The target, a bacterial GIY-YIG domain-containing protein, has the sequence: MCSNWSVYLIRTAQGALYCGITTDVERRFQEHQQGGRKAAKALRGRTPLQLVFTHAGISRLQALQLEYRIKQLSKSQKEALVTGSLRAAQLLPGDKCSG

The starting binder, a nanobody (VHH), has the sequence: EVQLVESGGGLVQPGGSLRLSCAASGRTFSAIVMAWYRQAPGKGRELVAGIISGRYIVYADSVKGRFTISRDNAKNTLYLQMNSLRPEDTAVYYCVAKTLVLSSSNGSAFEPKFYWGQGTLVTVSS

Folding the sequences together gives this model.
């Protein structure tokens, strides 16, 4: 039960990439899409949104580490995550919780 | 749910040009990435060019300046214009679409799904 977290990327209408973590990507994305108080402030007014990347099956600690590392990436590196040219596992210094 | 059919491959001399087409059908509006991959004999598949979120274009360094990817949304068709072809461009070229699908394995996680066409052979030889 150590691996119910996910890292995700959302593309905004303006083309920016937002990185977040959650235990339920579908619920969290719908919260962002709806734009209410549960939506991230950074995504307010930036609809339509598109979910473009997920990496599931990780611990909370791994999700936090990945979120930090992904936010440090250049735009081109974030786009490489979306295409699959860069894999999220390559950004962690260790293994996934259930390897 | 996405079907991809490539065409336009063939034999061409070095320095020549070809235009590949990929007819897409199904739930293509949900595709995050539409791309061309290639696989040379004895090698792995590599990304050649891609359109991300319908507007961001990427190229492999080896084809930059020679190949152009484009998309006709009305015809639901992806193109690869290949100019100044070299023998090392010889490969099977695949049209690829990436979507995200809901998985039940980790609550409500989305998982990537890649759809591949059958491939079209490009041979660059004198």

Residues are numbered sequentially along each chain, without an antibody numbering scheme. The site centres on a target strand that includes Gln50 to Thr54. Around it lie Asp24 to Glu26 at the start of a helix, a stretch from Arg11 to Gly15, and a helical surface bearing Glu79, Val82 and Thr83. The binder's CDR1 lies against the strand and this helical surface, CDR2 spans the Arg11 region and the same surface, and CDR3 reaches from Val82 across the strand to Asp24.

All structures and binding outcomes here are computational predictions rather than measurements. Each design is compared with the best one so far, called the parent sequence.

The first design makes the edit Glu111Ser in CDR3, and predicted binding is essentially unchanged. Either side chain only grazes target Thr54, so the charge seems dispensable. Binder framework residue Tyr37 gains a hydrogen bond to the backbone of target Thr83 without evident benefit, and the starting binder remains the parent sequence.

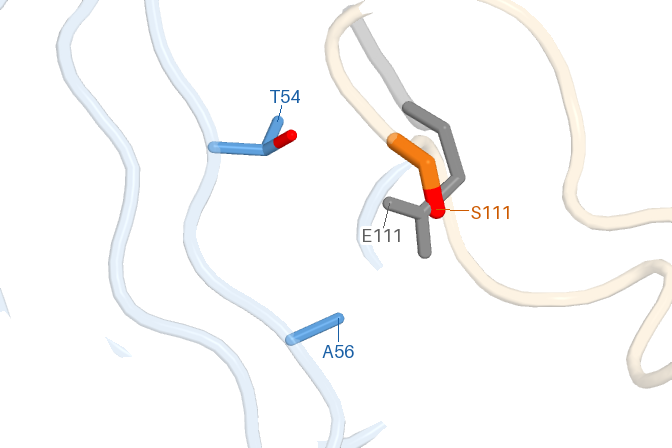
Glu111Ser with target Thr54 and Ala56; in the close-ups, the old side chain is gray, the new one orange and target residues blue. Throughout, dashed lines are the polar contacts of just the one model drawn; the description keeps to bonds found in a majority of the models.

Computed against the parent sequence, Asn106Tyr is flat for binding. This CDR3 asparagine has no stable partner, whereas tyrosine reaches target Met1, and the bond from binder Tyr37 appears again. Chain termini are often mobile, which may make the new contact worth little. The edit is not kept.

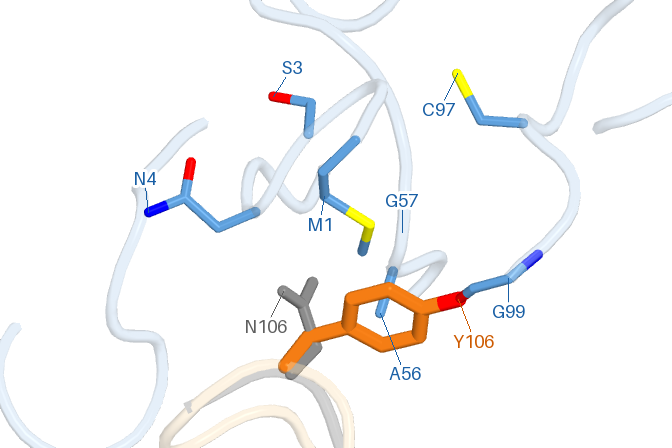
Asn106Tyr, with target residues including Met1, Ser3 and Asn4.

With Ala109Glu, also in CDR3, the modelled association seems to hold. The longer side chain turns a glancing contact with target Ala56 into fuller packing, and binder Tyr37 again bonds to the target backbone. The added contact brings no net advantage, so alanine stays.

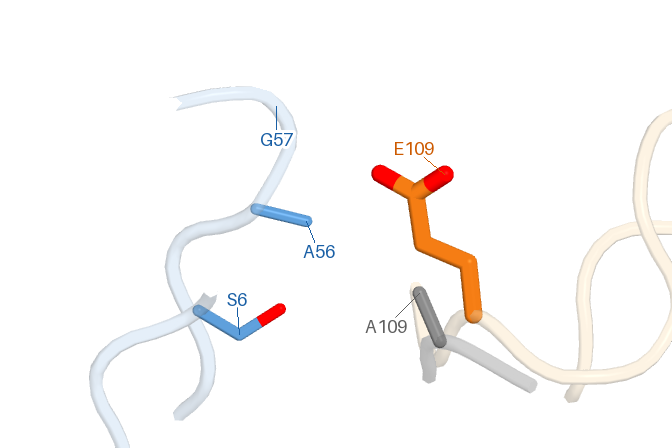
Ala109Glu, with target Ser6, Ala56 and Gly57.

The Ala109Gly design is predicted to bind about as tightly as the parent sequence. Removing the methyl group ends the light contact with target Ala56, while the binder's Tyr37 bond recurs. Since neither more nor less contact matters, this side chain probably contributes little. The parent sequence stands.

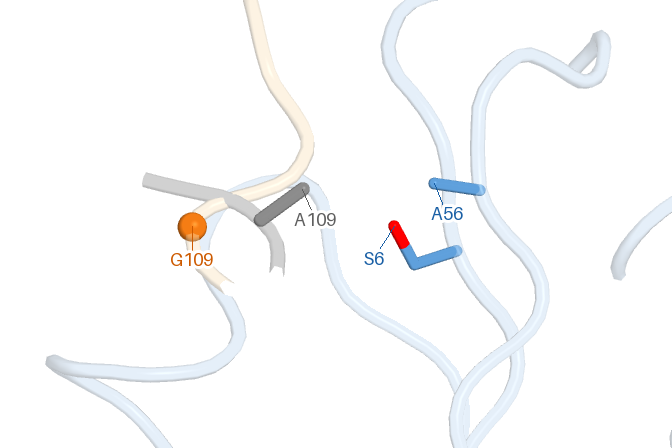
Ala109Gly, with target Ser6 and Ala56.

The computed affinity of the Leu102Ile design is maintained. Leucine in CDR3 rests against target Glu26, which its β-branched isomer only brushes, and binder Tyr37 once more gains its bond. Close packing here appears optional, and the edit is not carried forward.

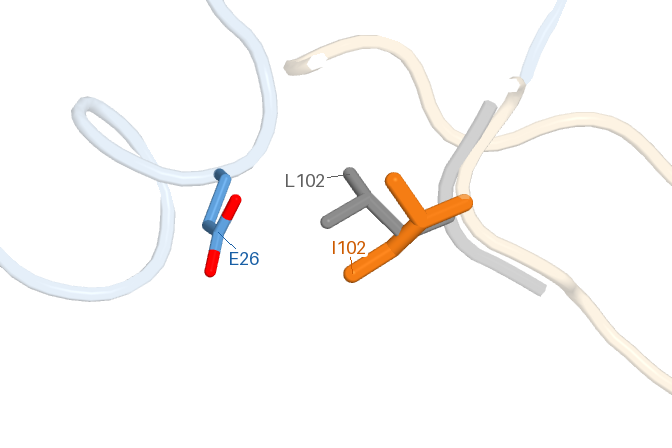
Leu102Ile, with target Glu26.

Ile52Phe leaves the nanobody a far weaker predicted binder. In CDR2, isoleucine fits against target Glu79, Val82 and Thr83, but with phenylalanine the complex cannot be modelled with confidence. A large, rigid ring may be too bulky for the space beside this helix. Isoleucine is retained.

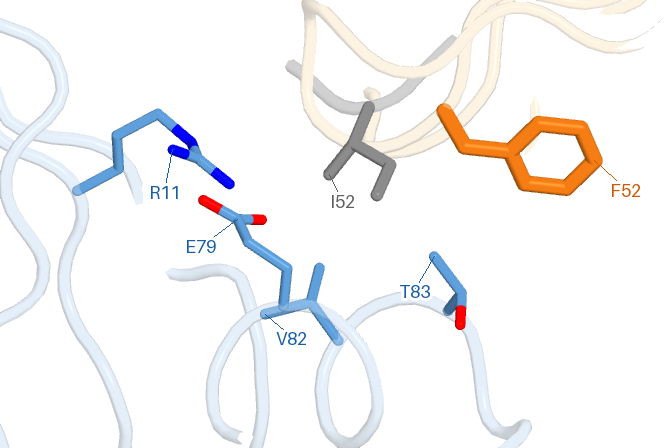
Ile52Phe, with target Arg11, Glu79, Val82 and Thr83.

The next edit is Asn106Thr, and the predicted outcome is no change. Neither residue holds a lasting contact with the target. Together with the tyrosine result, this suggests a tolerant CDR3 position, and the parent sequence stays as it is.

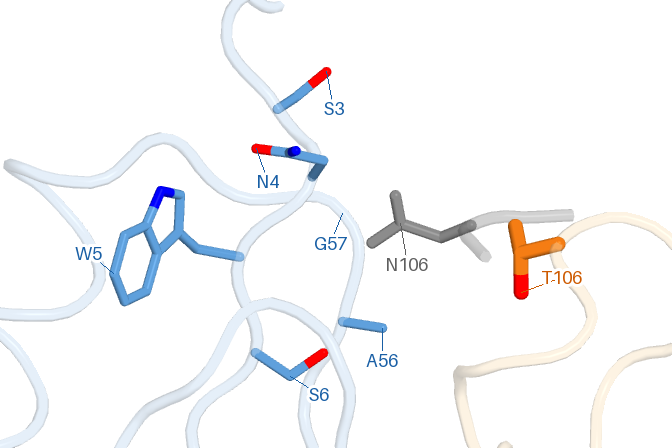
Asn106Thr, with target Ser3 to Ser6, Ala56 and Gly57.

Relative to the parent sequence, Lys98Thr is strongly negative for computed binding. Lysine, at the base of CDR3, donates a hydrogen bond to the backbone of target Val82, and the threonine design has no reliable placement. Threonine is uncharged and probably too short to take over that role. The edit is discarded.

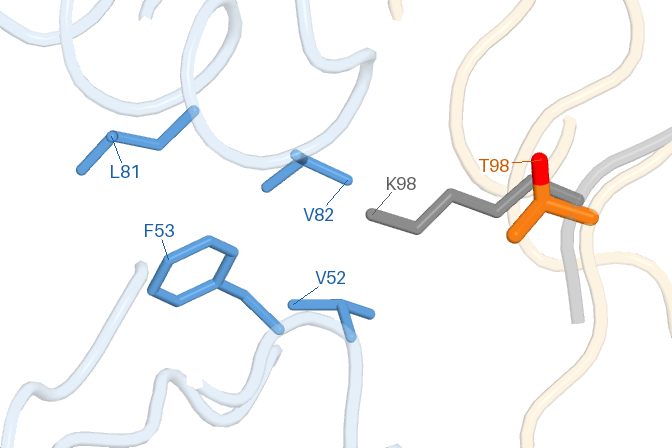
Lys98Thr laid onto the parent sequence's pose, with target Val52, Phe53, Leu81 and Val82.

With Tyr56His, the predicted association deteriorates. This CDR2 tyrosine lies against target Arg11 and Gly15, whereas the histidine design's position on the target is uncertain. The smaller, more polar ring may cover that surface less well, and tyrosine is kept.

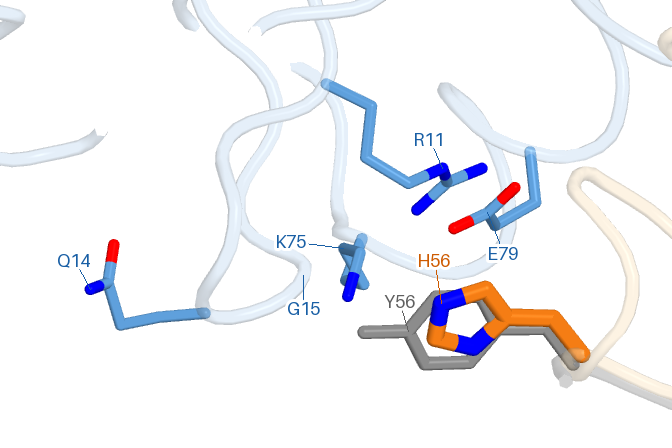
Tyr56His, with target Arg11, Gln14, Gly15, Lys75 and Glu79.

The Pro112Gln design is expected to bind far more tightly than the parent sequence. The CDR3 proline makes no persistent contact, but glutamine settles against target Phe53 and hydrogen-bonds to the backbone of Thr54. Elsewhere, binder Lys98 gains a bond to the backbone of target Val52, binder Tyr37 gains its bond to target Thr83, and binder Arg55 loses its bond to the backbone of target Thr12. Replacing proline frees the backbone and supplies hydrogen-bond donors, which plausibly lets the loop engage the strand. The Tyr37 bond is a less likely cause, since it also appears in neutral designs. This design becomes the parent sequence.

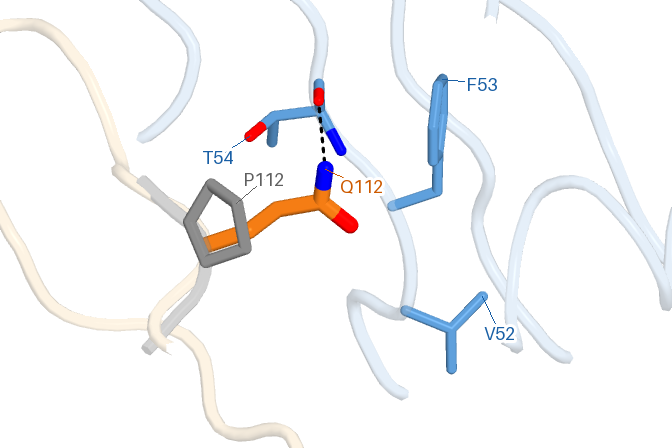
Pro112Gln, with target Val52, Phe53 and Thr54.

The predicted affinity of the Ser108Lys design increases. Both CDR3 residues sit against target Asp24 and share a main-chain hydrogen bond with target Val25, so the contacts alone do not explain the gain. A positive charge near the acidic Asp24 and Glu26 may help, although no salt bridge is seen. The edit is carried forward.

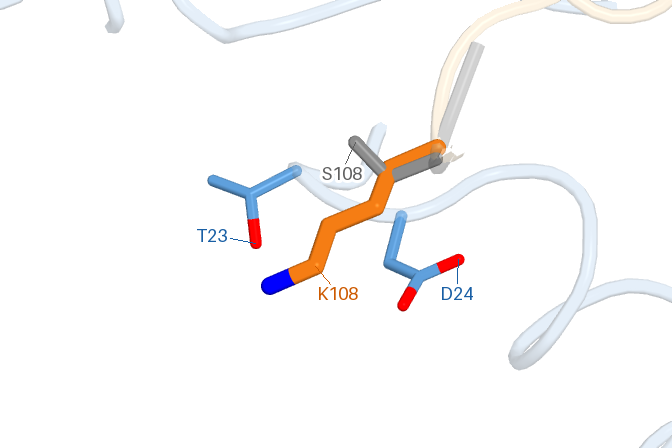
Ser108Lys, with target Thr23 and Asp24.

Val58Tyr leaves the nanobody an equally good binder in the prediction. The CDR2 valine skims target Thr83, while tyrosine finds no regular partner. Packing is also lost between binder Val33 and target Thr83, and between binder Ile52 and target Glu79, suggesting some latitude along this helix. The edit is not adopted.

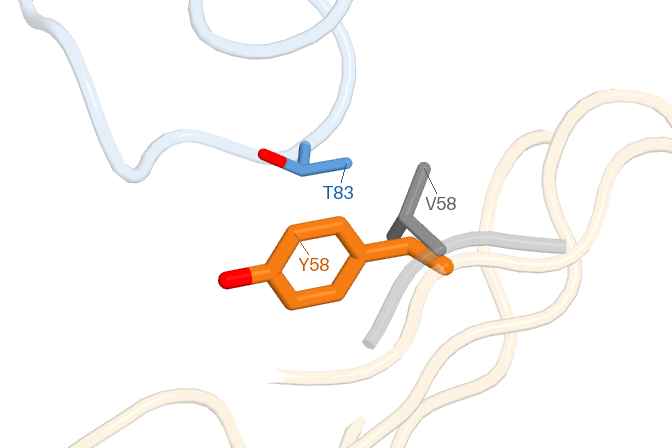
Val58Tyr, with target Thr83.

The edit Phe110Tyr is made in CDR3, and the outcome is an improvement in predicted binding. The ring keeps its place against target Val25, Glu26, Leu51 and Thr54, and the backbone hydrogen bond to Thr54 persists. Tyrosine adds a hydrogen bond to target Glu26, with which binder Lys108 also gains a main-chain bond. The hydroxyl thus seems to add a polar anchor at no cost to packing, and the edit joins the parent sequence.

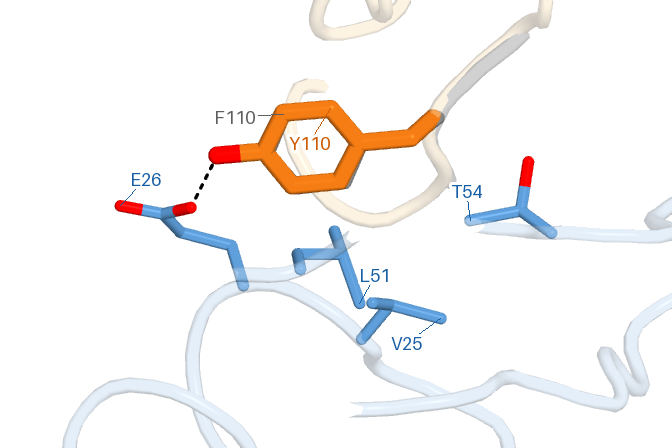
Phe110Tyr, with target Val25, Glu26, Leu51 and Thr54.

Computed against this parent sequence, Ile52Glu is neutral for binding. Packing against target Glu79 and Thr83 gives way to a salt bridge with target Arg11, at the price of a like charge near Glu79. Binder Tyr37 gains contact with target Ser85, and binder Tyr56 and Val58 engage target Glu79 by hydrogen bonding and packing, respectively. Meanwhile binder Ile32 loses target Gln50, and binder Val33 loses target Val82 and Thr83. Gains and losses appear to cancel, and isoleucine stays.

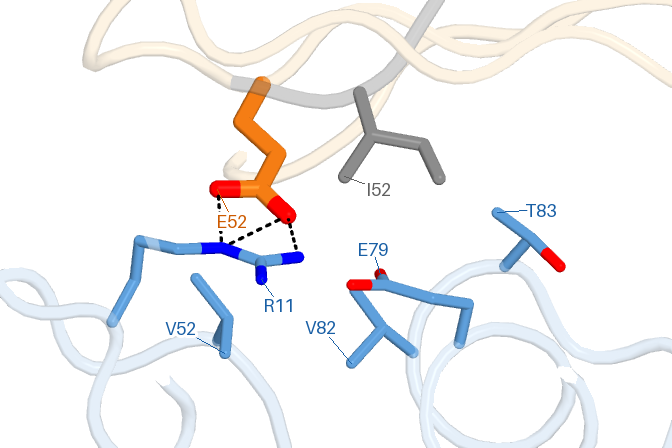
Ile52Glu, with target Arg11, Val52, Glu79, Val82 and Thr83.

With Lys98Arg, the modelled association deteriorates sharply. Arginine preserves the hydrogen bonds to the backbone of target Val52 and Val82, while binder Leu100 gains contact with target Phe53 and binder Phe114 loses target Gly84. These small shifts do not account for so large a decline. Taken with the threonine result, it suggests a site suited to lysine's reach and compact charged tip. Lysine is retained.

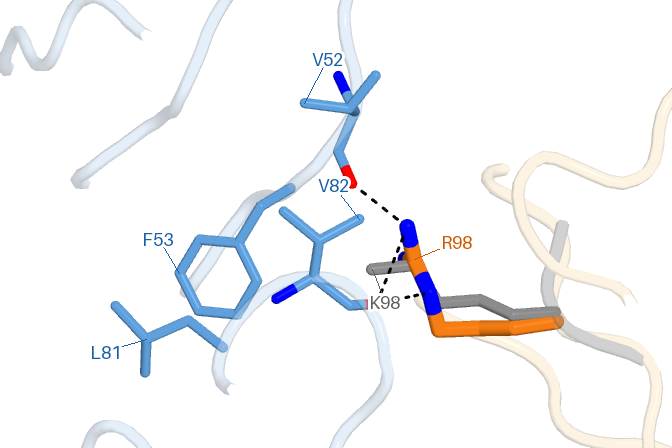
Lys98Arg, with target Val52, Phe53, Leu81 and Val82.

The Lys108Tyr design is predicted to bind less tightly than the parent sequence. Tyrosine still lies against target Asp24 and keeps the main-chain bond to Val25, but the one to Glu26 is lost; binder Phe114 gains contact with target Thr83. That lysine outperforms both serine and tyrosine is consistent with a benefit from charge rather than bulk. The edit is dropped.

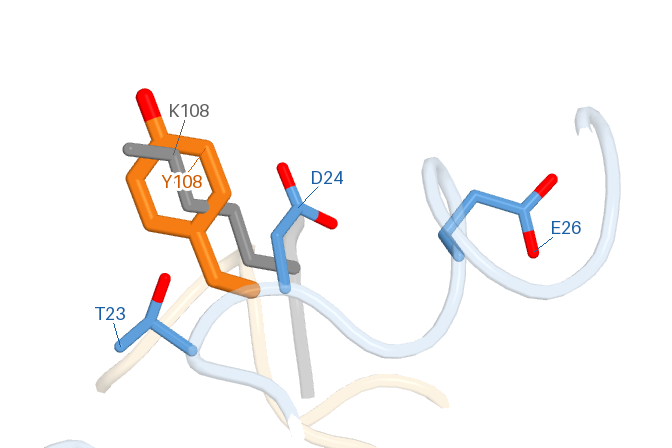
Lys108Tyr, with target Thr23, Asp24 and Glu26.

The computed affinity of the Gly107Arg design is about unchanged. Glycine in CDR3 makes marginal contact with target Glu26, and arginine has no consistent partner. Target Glu26 also loses its packing with binder Leu102 and its main-chain bond with binder Lys108. Extra positive charge in this loop is apparently not enough by itself, nor does that bond seem essential. The parent sequence is kept.

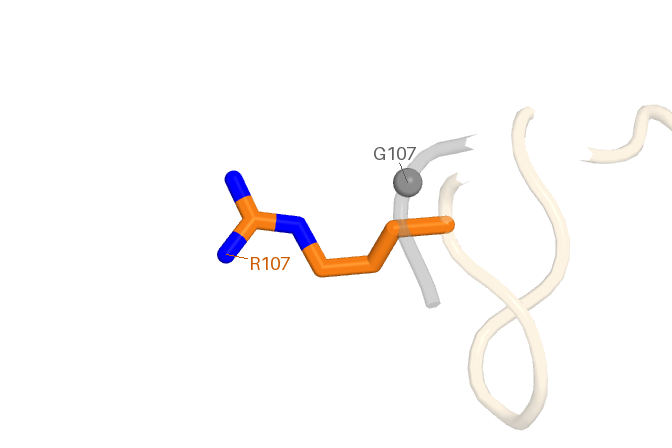
Gly107Arg, with no target residue close enough to be drawn.

The best design overall combines Ser108Lys, Phe110Tyr and Pro112Gln. It has a confidently modelled interface and is predicted to bind far better than the starting binder.

Its sequence is: EVQLVESGGGLVQPGGSLRLSCAASGRTFSAIVMAWYRQAPGKGRELVAGIISGRYIVYADSVKGRFTISRDNAKNTLYLQMNSLRPEDTAVYYCVAKTLVLSSSNGKAYEQKFYWGQGTLVTVSS

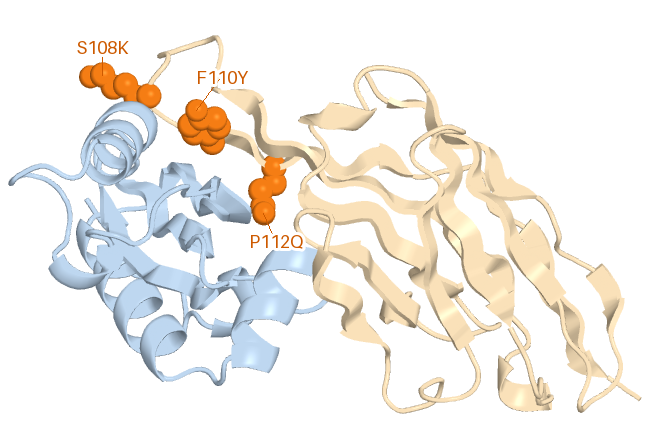
The whole final complex, with the target pale blue, the binder pale orange and the side chains that differ from the start as orange spheres.

For this target, the predictions favor a CDR3 that hydrogen-bonds to exposed backbone and complements the acidic patch beside the central strand. On the binder, that means lysine at 98 to bridge the backbones of target Val52 and Val82, and glutamine in place of proline at 112 to engage target Phe53 and Thr54. It also means tyrosine at 110, whose ring covers target Val25 and Leu51 while its hydroxyl reaches Glu26, and a positive side chain at 108 beside target Asp24. In CDR2, the predictions favor tyrosine at 56 against target Arg11 and a medium-sized residue at 52, where isoleucine and glutamate do about equally well. Binder Ile32, Val33 and Leu100 supply nonpolar packing, although no alternatives are tested there.

The predictions argue against threonine or even arginine at binder position 98, phenylalanine at 52, histidine at 56 and tyrosine at 108. The edits tried at 58, 102, 106, 107, 109 and 111 make little difference, so predicted binding seems to depend more on the fit along the strand and its neighbouring helices than on added contact at the margins.